The target is a methylated-DNA--[protein]-cysteine S-methyltransferase from Aurantimonadaceae.

Target sequence: MVETFFLERQRTPIGQLVLLTDADDRLRVADWVDYEVRMHRRLFLQYGSVAIDARAGRSAAYCAFEAYFAGEVGALSSLPVRMNGTPFQCSVWNELLRIPVGTTITYGELARRIGRPTAFRAVGSANGLNTINIVVPCHRVVGANASLTGYGSGLSRKQWLLDHESGRPTMFG

Starting nanobody, numbered sequentially along the chain: QLQLVESGGGLVQAGGSMRLSCAASRNIIDIFVGWHRQAPGKQRELVAKIFGSSTDYADSVKGRFTISRDNTKNTVYLQMNSLKVEDTAVYYCAAYDSVERQEYWGQGTQVTVSS

Here is the predicted structure of the unmutated complex.
């Protein structure tokens, strides 16, 4: 028996999101339409074959993203999510969820927080495999001296999200 | 530093089509690019934008205008179909590099739609 996920597409100031939610309205995927091939690959690696159906009405995730992009930058923080990765990957992603909106940490600090202070390369790799963009805030992890590195959806989106969450003006959003 | 040069504007009859081009002086793959327009006496408005393969449109042009890009030529296009007199404006190509927090504008190209 294959799981069924429900598809939504949502326009945002920085591109179109593809959202997949499950029957319990948990967010399973949020990724940009321009990376849809990688999205399907990662979906298959986590869950194998899944059924993807249309959704009746809007998910809680859709509504939360709408509020987030409208300026309610805390709107995503209590959204129910479900991810399926290795124990190491899940430890990284769960620690990401603890990074407050409007703040950043370094890759080294993230590695320290998960009890693996010398594993920052592996931590960076796991951070980049995040399948639930923005809600699991991989964009809030930065390099030393706040340098932008390692965001799988593009450095321009990463900076835009950080500016948005900090209340700095954005030109197109 | 990024320079943008628009071309393709001119006079067209209502119902007609026109394609605008925006040539960039460097790679625009990780750059937000948009077309804006300003009619006489009105505020400049965003018409269409593209980042990667993601596109978005103002409601007033949805279904009639298409934005696209050719990364080998560092060029963004605006295909305008079913043109109306109210589409008359100066059309500007704009780019936003959010990493550098830098905004770039072209000089504009006039589009005039006659009835």

All structures and effects on binding described here come from a computer model, and none has been measured.

The first mutant is F51R, in the nanobody's CDR2, where Phe51 rests against the target's Ser156 and Arg157. The swap is predicted to be damaging, so the starting sequence remains the working design. The model cannot place the mutant reliably, but an arginine would plausibly lose the ring's packing and bring a positive charge close to Arg157.

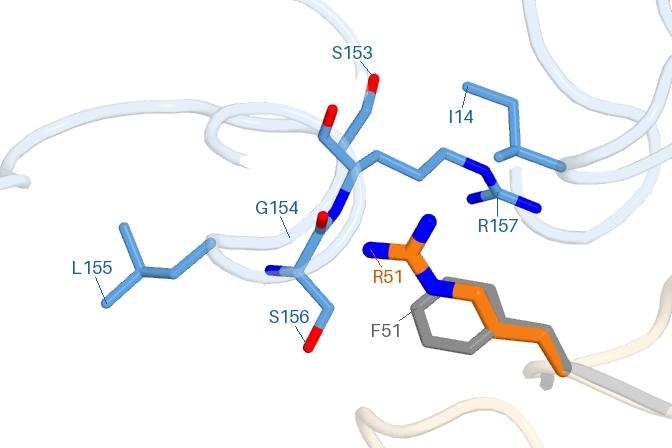
F51R overlaid on the working design's pose near target Ile14, Ser156 and Arg157, with the old side chain gray, the new one orange and target residues blue. Here and below, any dashes link polar atoms that lie close in one sampled model; the text goes by what most predictions agree on, which may be fewer bonds.

Next, F32Q is paired with R101Y. Phe32, in CDR1, touches the target's Ile14, Ser156 and Phe172, while Arg101, in CDR3, forms a salt bridge with target Asp163 and lies against the like-charged Arg168. This mutant comes out far behind in the prediction, with no dependable pose. Losing a hydrophobic contact, an ion pair or both could account for it.

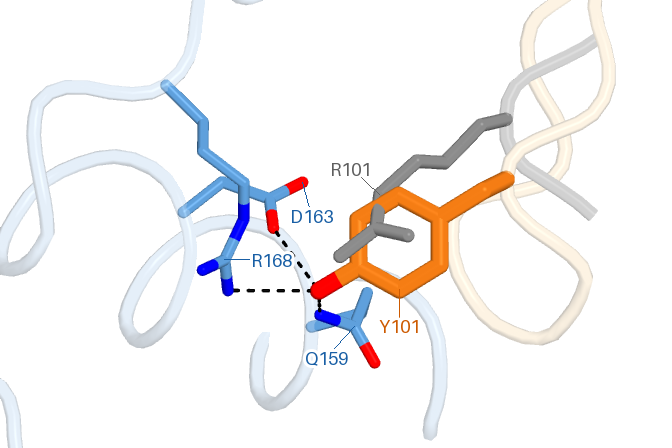
R101Y beside target Gln159, Asp163 and Arg168.

F51N returns to the ring that covers target Ser156 and Arg157, this time with a small, neutral amide. By the model, the mutant is less likely to bind, and its placement is uncertain. Since asparagine and arginine both fall short, the loss of aromatic packing is a better common explanation than charge repulsion.

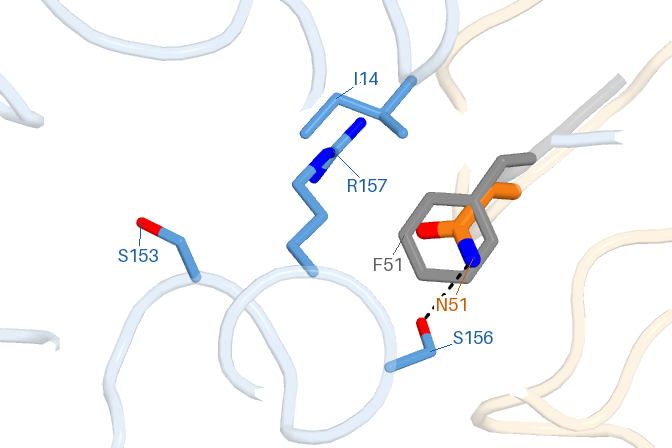
F51N with target Ile14, Ser156 and Arg157.

D30L and G34I both alter CDR1. Asp30 hydrogen-bonds to target Ser156 through its backbone and side chain, and Gly34 just grazes target Phe172. Together the swaps are predicted to be severely damaging. There is no trustworthy complex to inspect, though leucine cannot make the side-chain hydrogen bond, and isoleucine may not fit in the space a glycine leaves.

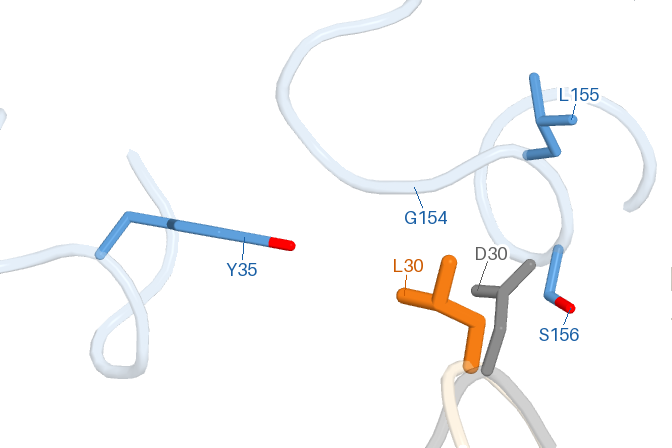
D30L superimposed on the earlier pose, near target Gly154, Leu155 and Ser156.

The same D30L swap now comes with F32M, replacing both the aspartate bonded to target Ser156 and the ring that meets Ile14, Ser156 and Phe172. The prediction puts this mutant behind the working design and leaves its pose unresolved. Methionine is hydrophobic but flexible, so it may be a poor substitute for a flat ring, although its effect cannot be separated from the leucine's.

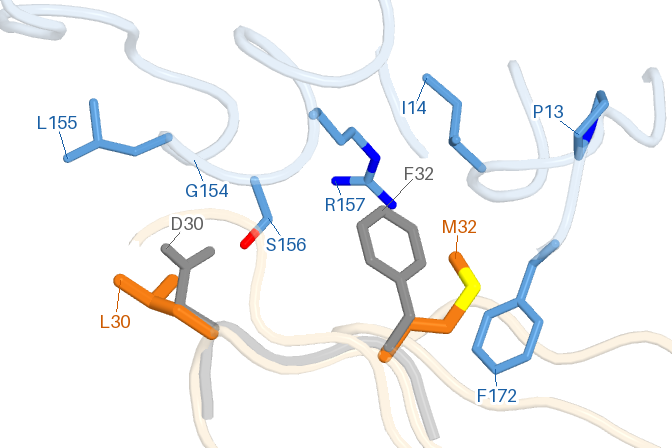
F32M and D30L overlaid on the earlier pose, with target Ile14, Ser156 and Phe172.

Another CDR1 mutant combines I31Y with F32L. Ile31 has no persistent contact with the target, whereas Phe32 sits among its Ile14, Ser156 and Phe172. Binding becomes less likely, by the model, and no convincing pose emerges. Each mutant lacking Phe32 has lost ground, which suggests that the ring matters, but each has also carried a second swap.

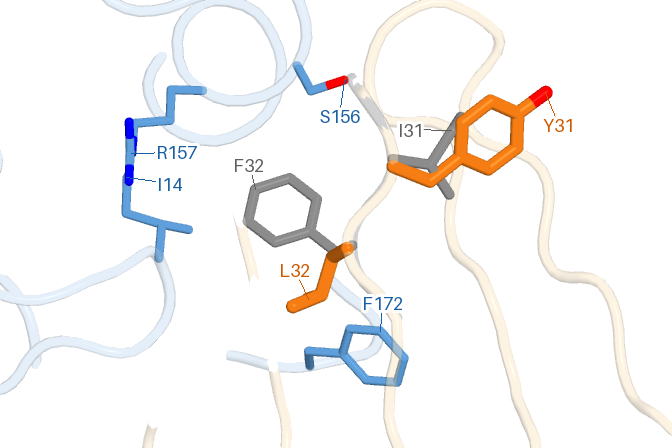
F32L and I31Y laid onto the earlier pose, alongside target Ile14, Ser156 and Phe172.

D30H with K49Q changes hydrogen-bonding residues in separate loops: Asp30 pairs with target Ser156, and Lys49, in CDR2, reaches the backbone of target Pro13. The predicted damage is large. Without a reliable pose, I can only suggest that glutamine is too short to reach as lysine does, or that histidine fits poorly beside Ser156.

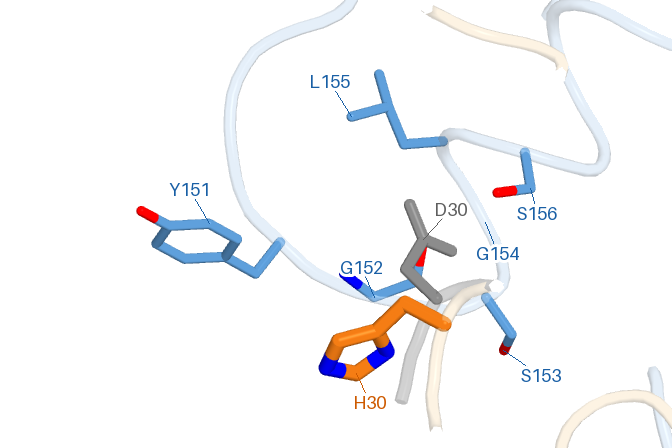
D30H near the target stretch from Tyr151 to Ser156.

A95V enlarges a CDR3 residue that makes no regular contact with the target. It comes out behind in the prediction, and the model settles on no clear binding mode. The contacts do not explain this, though a branched side chain might disturb the base of the loop.

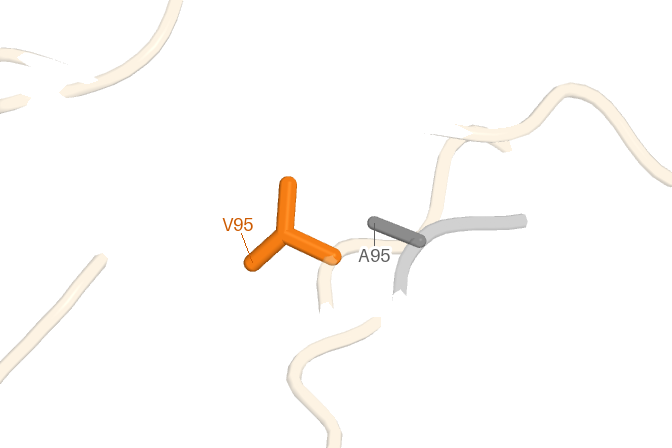
A95V, with no target residue close enough to be drawn.

K49W and F51W put tryptophans into CDR2, in place of the lysine bonded to target Pro13 and the phenylalanine against Ser156 and Arg157. The model finds this mutant much less likely to bind and cannot position it with confidence. The bulky rings may crowd the interface, but the pair does not tell us whether tryptophan at 51 would be tolerated alone.

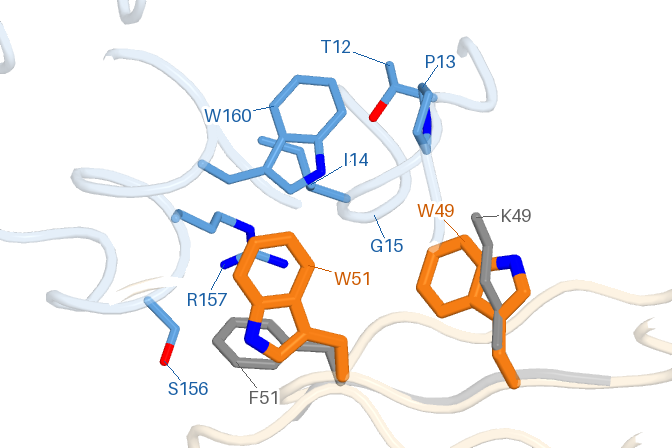
F51W and K49W overlaid on the earlier pose, with target Pro13, Ile14, Ser156 and Arg157.

In CDR3, E103F replaces a glutamate that leans on target Met171. This swap is predicted to be damaging, and the new contacts cannot be read reliably. A ring beside methionine is chemically reasonable, so the cause is unclear; perhaps the position is exposed enough to prefer a polar side chain.

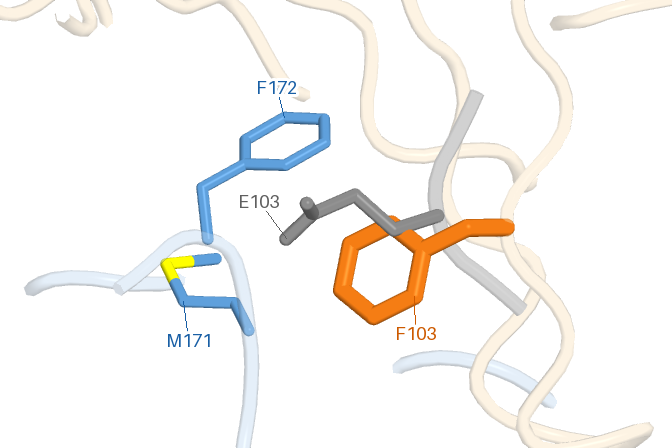
E103F next to target Met171 and Phe172.

G52I and S98I introduce isoleucines into CDR2 and CDR3. Gly52 only brushes target Asp34, while Ser98 lies against target Ser156 and hydrogen-bonds to its backbone. The mutant comes out far ahead in the prediction and becomes the working design. Ile52 now packs against Asp34, and Ile98 spans the target's Ser156, Gln159 and Trp160, on a helix, as well as Thr170.

Their neighbors adjust too. The binder's Phe32 trades target Ser156 for Trp160, Phe51 picks up target Ile14, and Ser54 bonds to the backbone of target Thr12. The hydrogen bonds from the Asp30 side chain to target Ser156 and from Lys49 to target Pro13 disappear. Broader nonpolar packing probably outweighs those losses, though neither isoleucine can be credited alone.

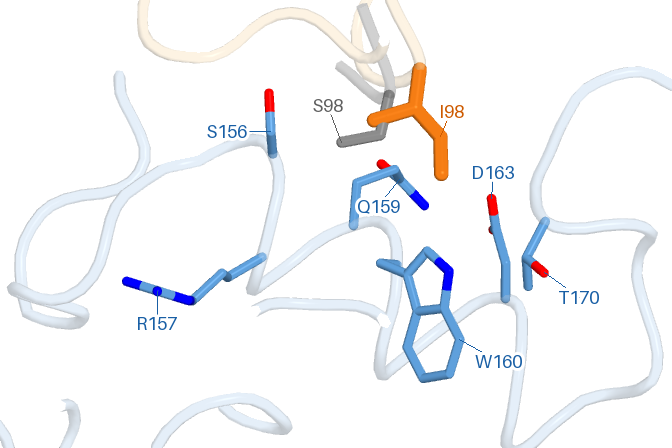
S98I among target Ser156, Gln159, Trp160 and Thr170.

On this background come G34D and I52H. The binder's Gly34 is at the edge of contact with target Phe172, and its Ile52 rests on target Asp34. The combination is predicted to be highly damaging, gives no credible pose and is dropped. A carboxylate near Phe172 may be costly to bury, and histidine may not reproduce the isoleucine's fit.

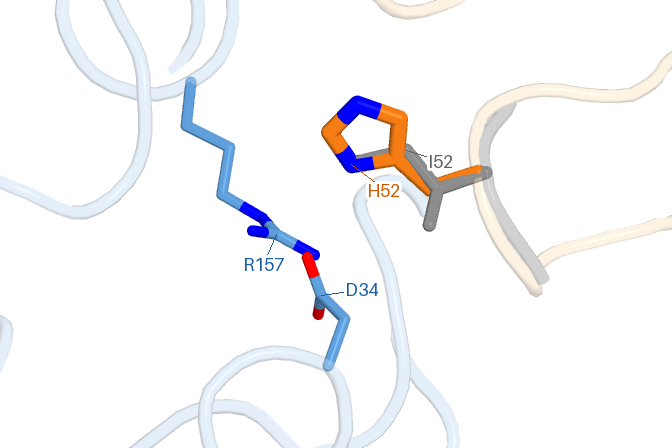
I52H superimposed on the earlier pose, near target Asp34 and Arg157.

S53D changes a CDR2 serine that makes only glancing contact with target Gly15 and Gln16. The swap is predicted to be advantageous and joins the working design. Asp53 hydrogen-bonds to the backbone of Gln16, and farther away the binder's Val99 settles against target Leu148. The longer side chain likely brings a good acceptor within reach of the target's main chain.

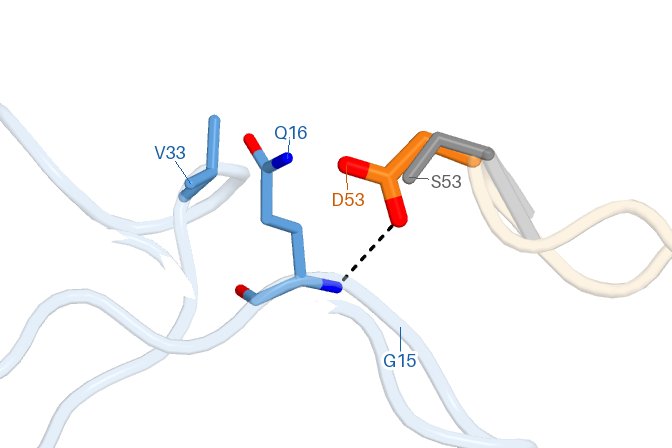
S53D beside target Gly15, Gln16 and Val33.

I29R, in CDR1, and E100R, in CDR3, replace residues that have no lasting contact with the target. By the model, this mutant is more likely to bind, and both swaps are kept. Arg29 only skims target Asp34 and Arg100 finds no steady partner, while framework Leu46 gains contact with target Phe172. The direct contacts explain little; added positive charge or a small shift in the nanobody's seating might contribute.

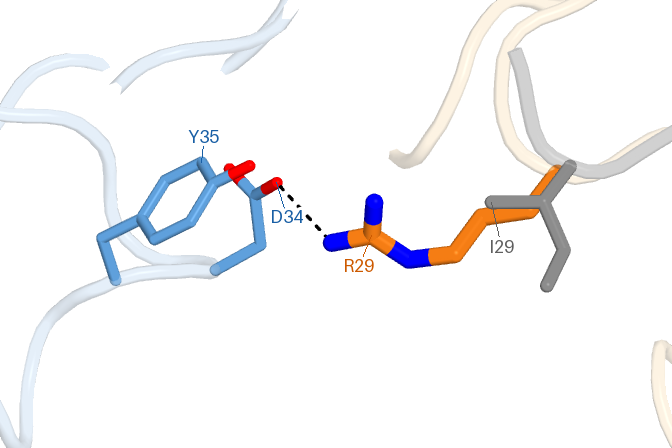
I29R with target Asp34 and Tyr35.

D53G and Y96M replace the aspartate bonded to target Gln16 and a CDR3 tyrosine lying against target Met171 and Phe172. The pair falls far behind the working design in the prediction. Gly53 has no stable contact, whereas Met96 still touches both of the tyrosine's partners. The lost hydrogen bond is the more visible cause, but a looser loop or the missing aromatic ring could also be responsible.

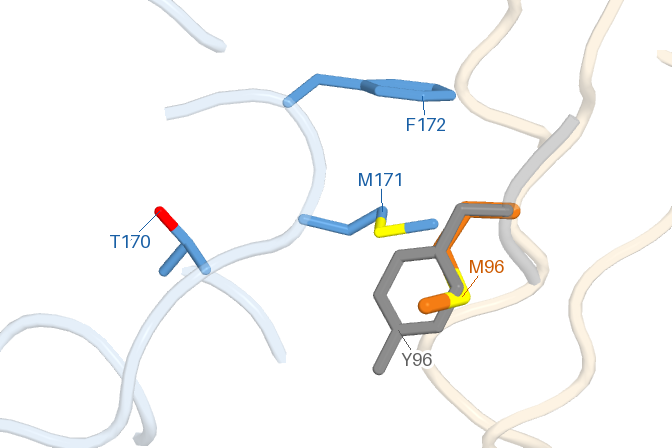
Y96M near target Thr170, Met171 and Phe172.

The best design of the series carries I29R, G52I, S53D, S98I and E100R. It comes out far ahead of the start in the prediction, with a confidently modelled interface.

Final sequence: QLQLVESGGGLVQAGGSMRLSCAASRNIRDIFVGWHRQAPGKQRELVAKIFIDSTDYADSVKGRFTISRDNTKNTVYLQMNSLKVEDTAVYYCAAYDIVRRQEYWGQGTQVTVSS

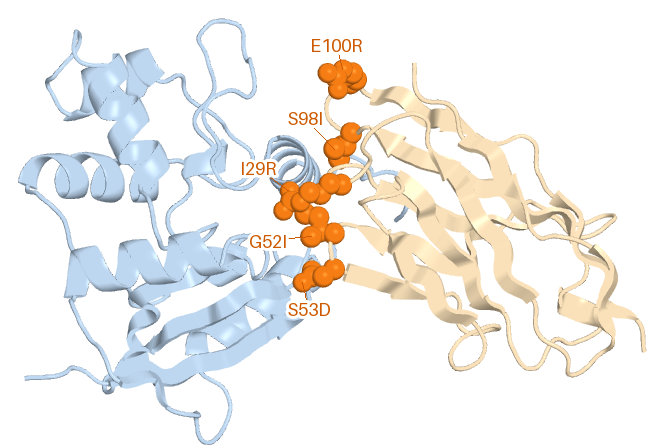
The whole final complex, with the target pale blue, the binder pale orange and side chains that differ from the start shown as orange spheres.

Against this target, the predictions favor a hydrophobic center with polar contacts around it. The center uses phenylalanines at binder positions 32 and 51, both against target Ile14, and aliphatic side chains at 98 and 99 along the target helix from Leu155 to Trp160. Isoleucine at 98 is favored together with isoleucine at 52. The target's Phe172 is surrounded by the binder's Phe32, His36, Leu46, Ala94 and Tyr96, with Lys49 bonding to its backbone. Around this, the model prefers aspartate at 53 for the backbone of target Gln16, and the best design retains Ser54 against the same loop, Asp30 at target Ser156, Arg101 paired with target Asp163 and Glu103 beside target Met171. Arginines at 29 and 100 help as a pair, for unclear reasons.

The clearest things to avoid are polar or charged replacements for Phe51, valine at 95 and phenylalanine at 103. The paired swaps also argue, less directly, against filling the space at the binder's Gly34 or giving up its Asp30, Phe32, Lys49, Tyr96 or Arg101.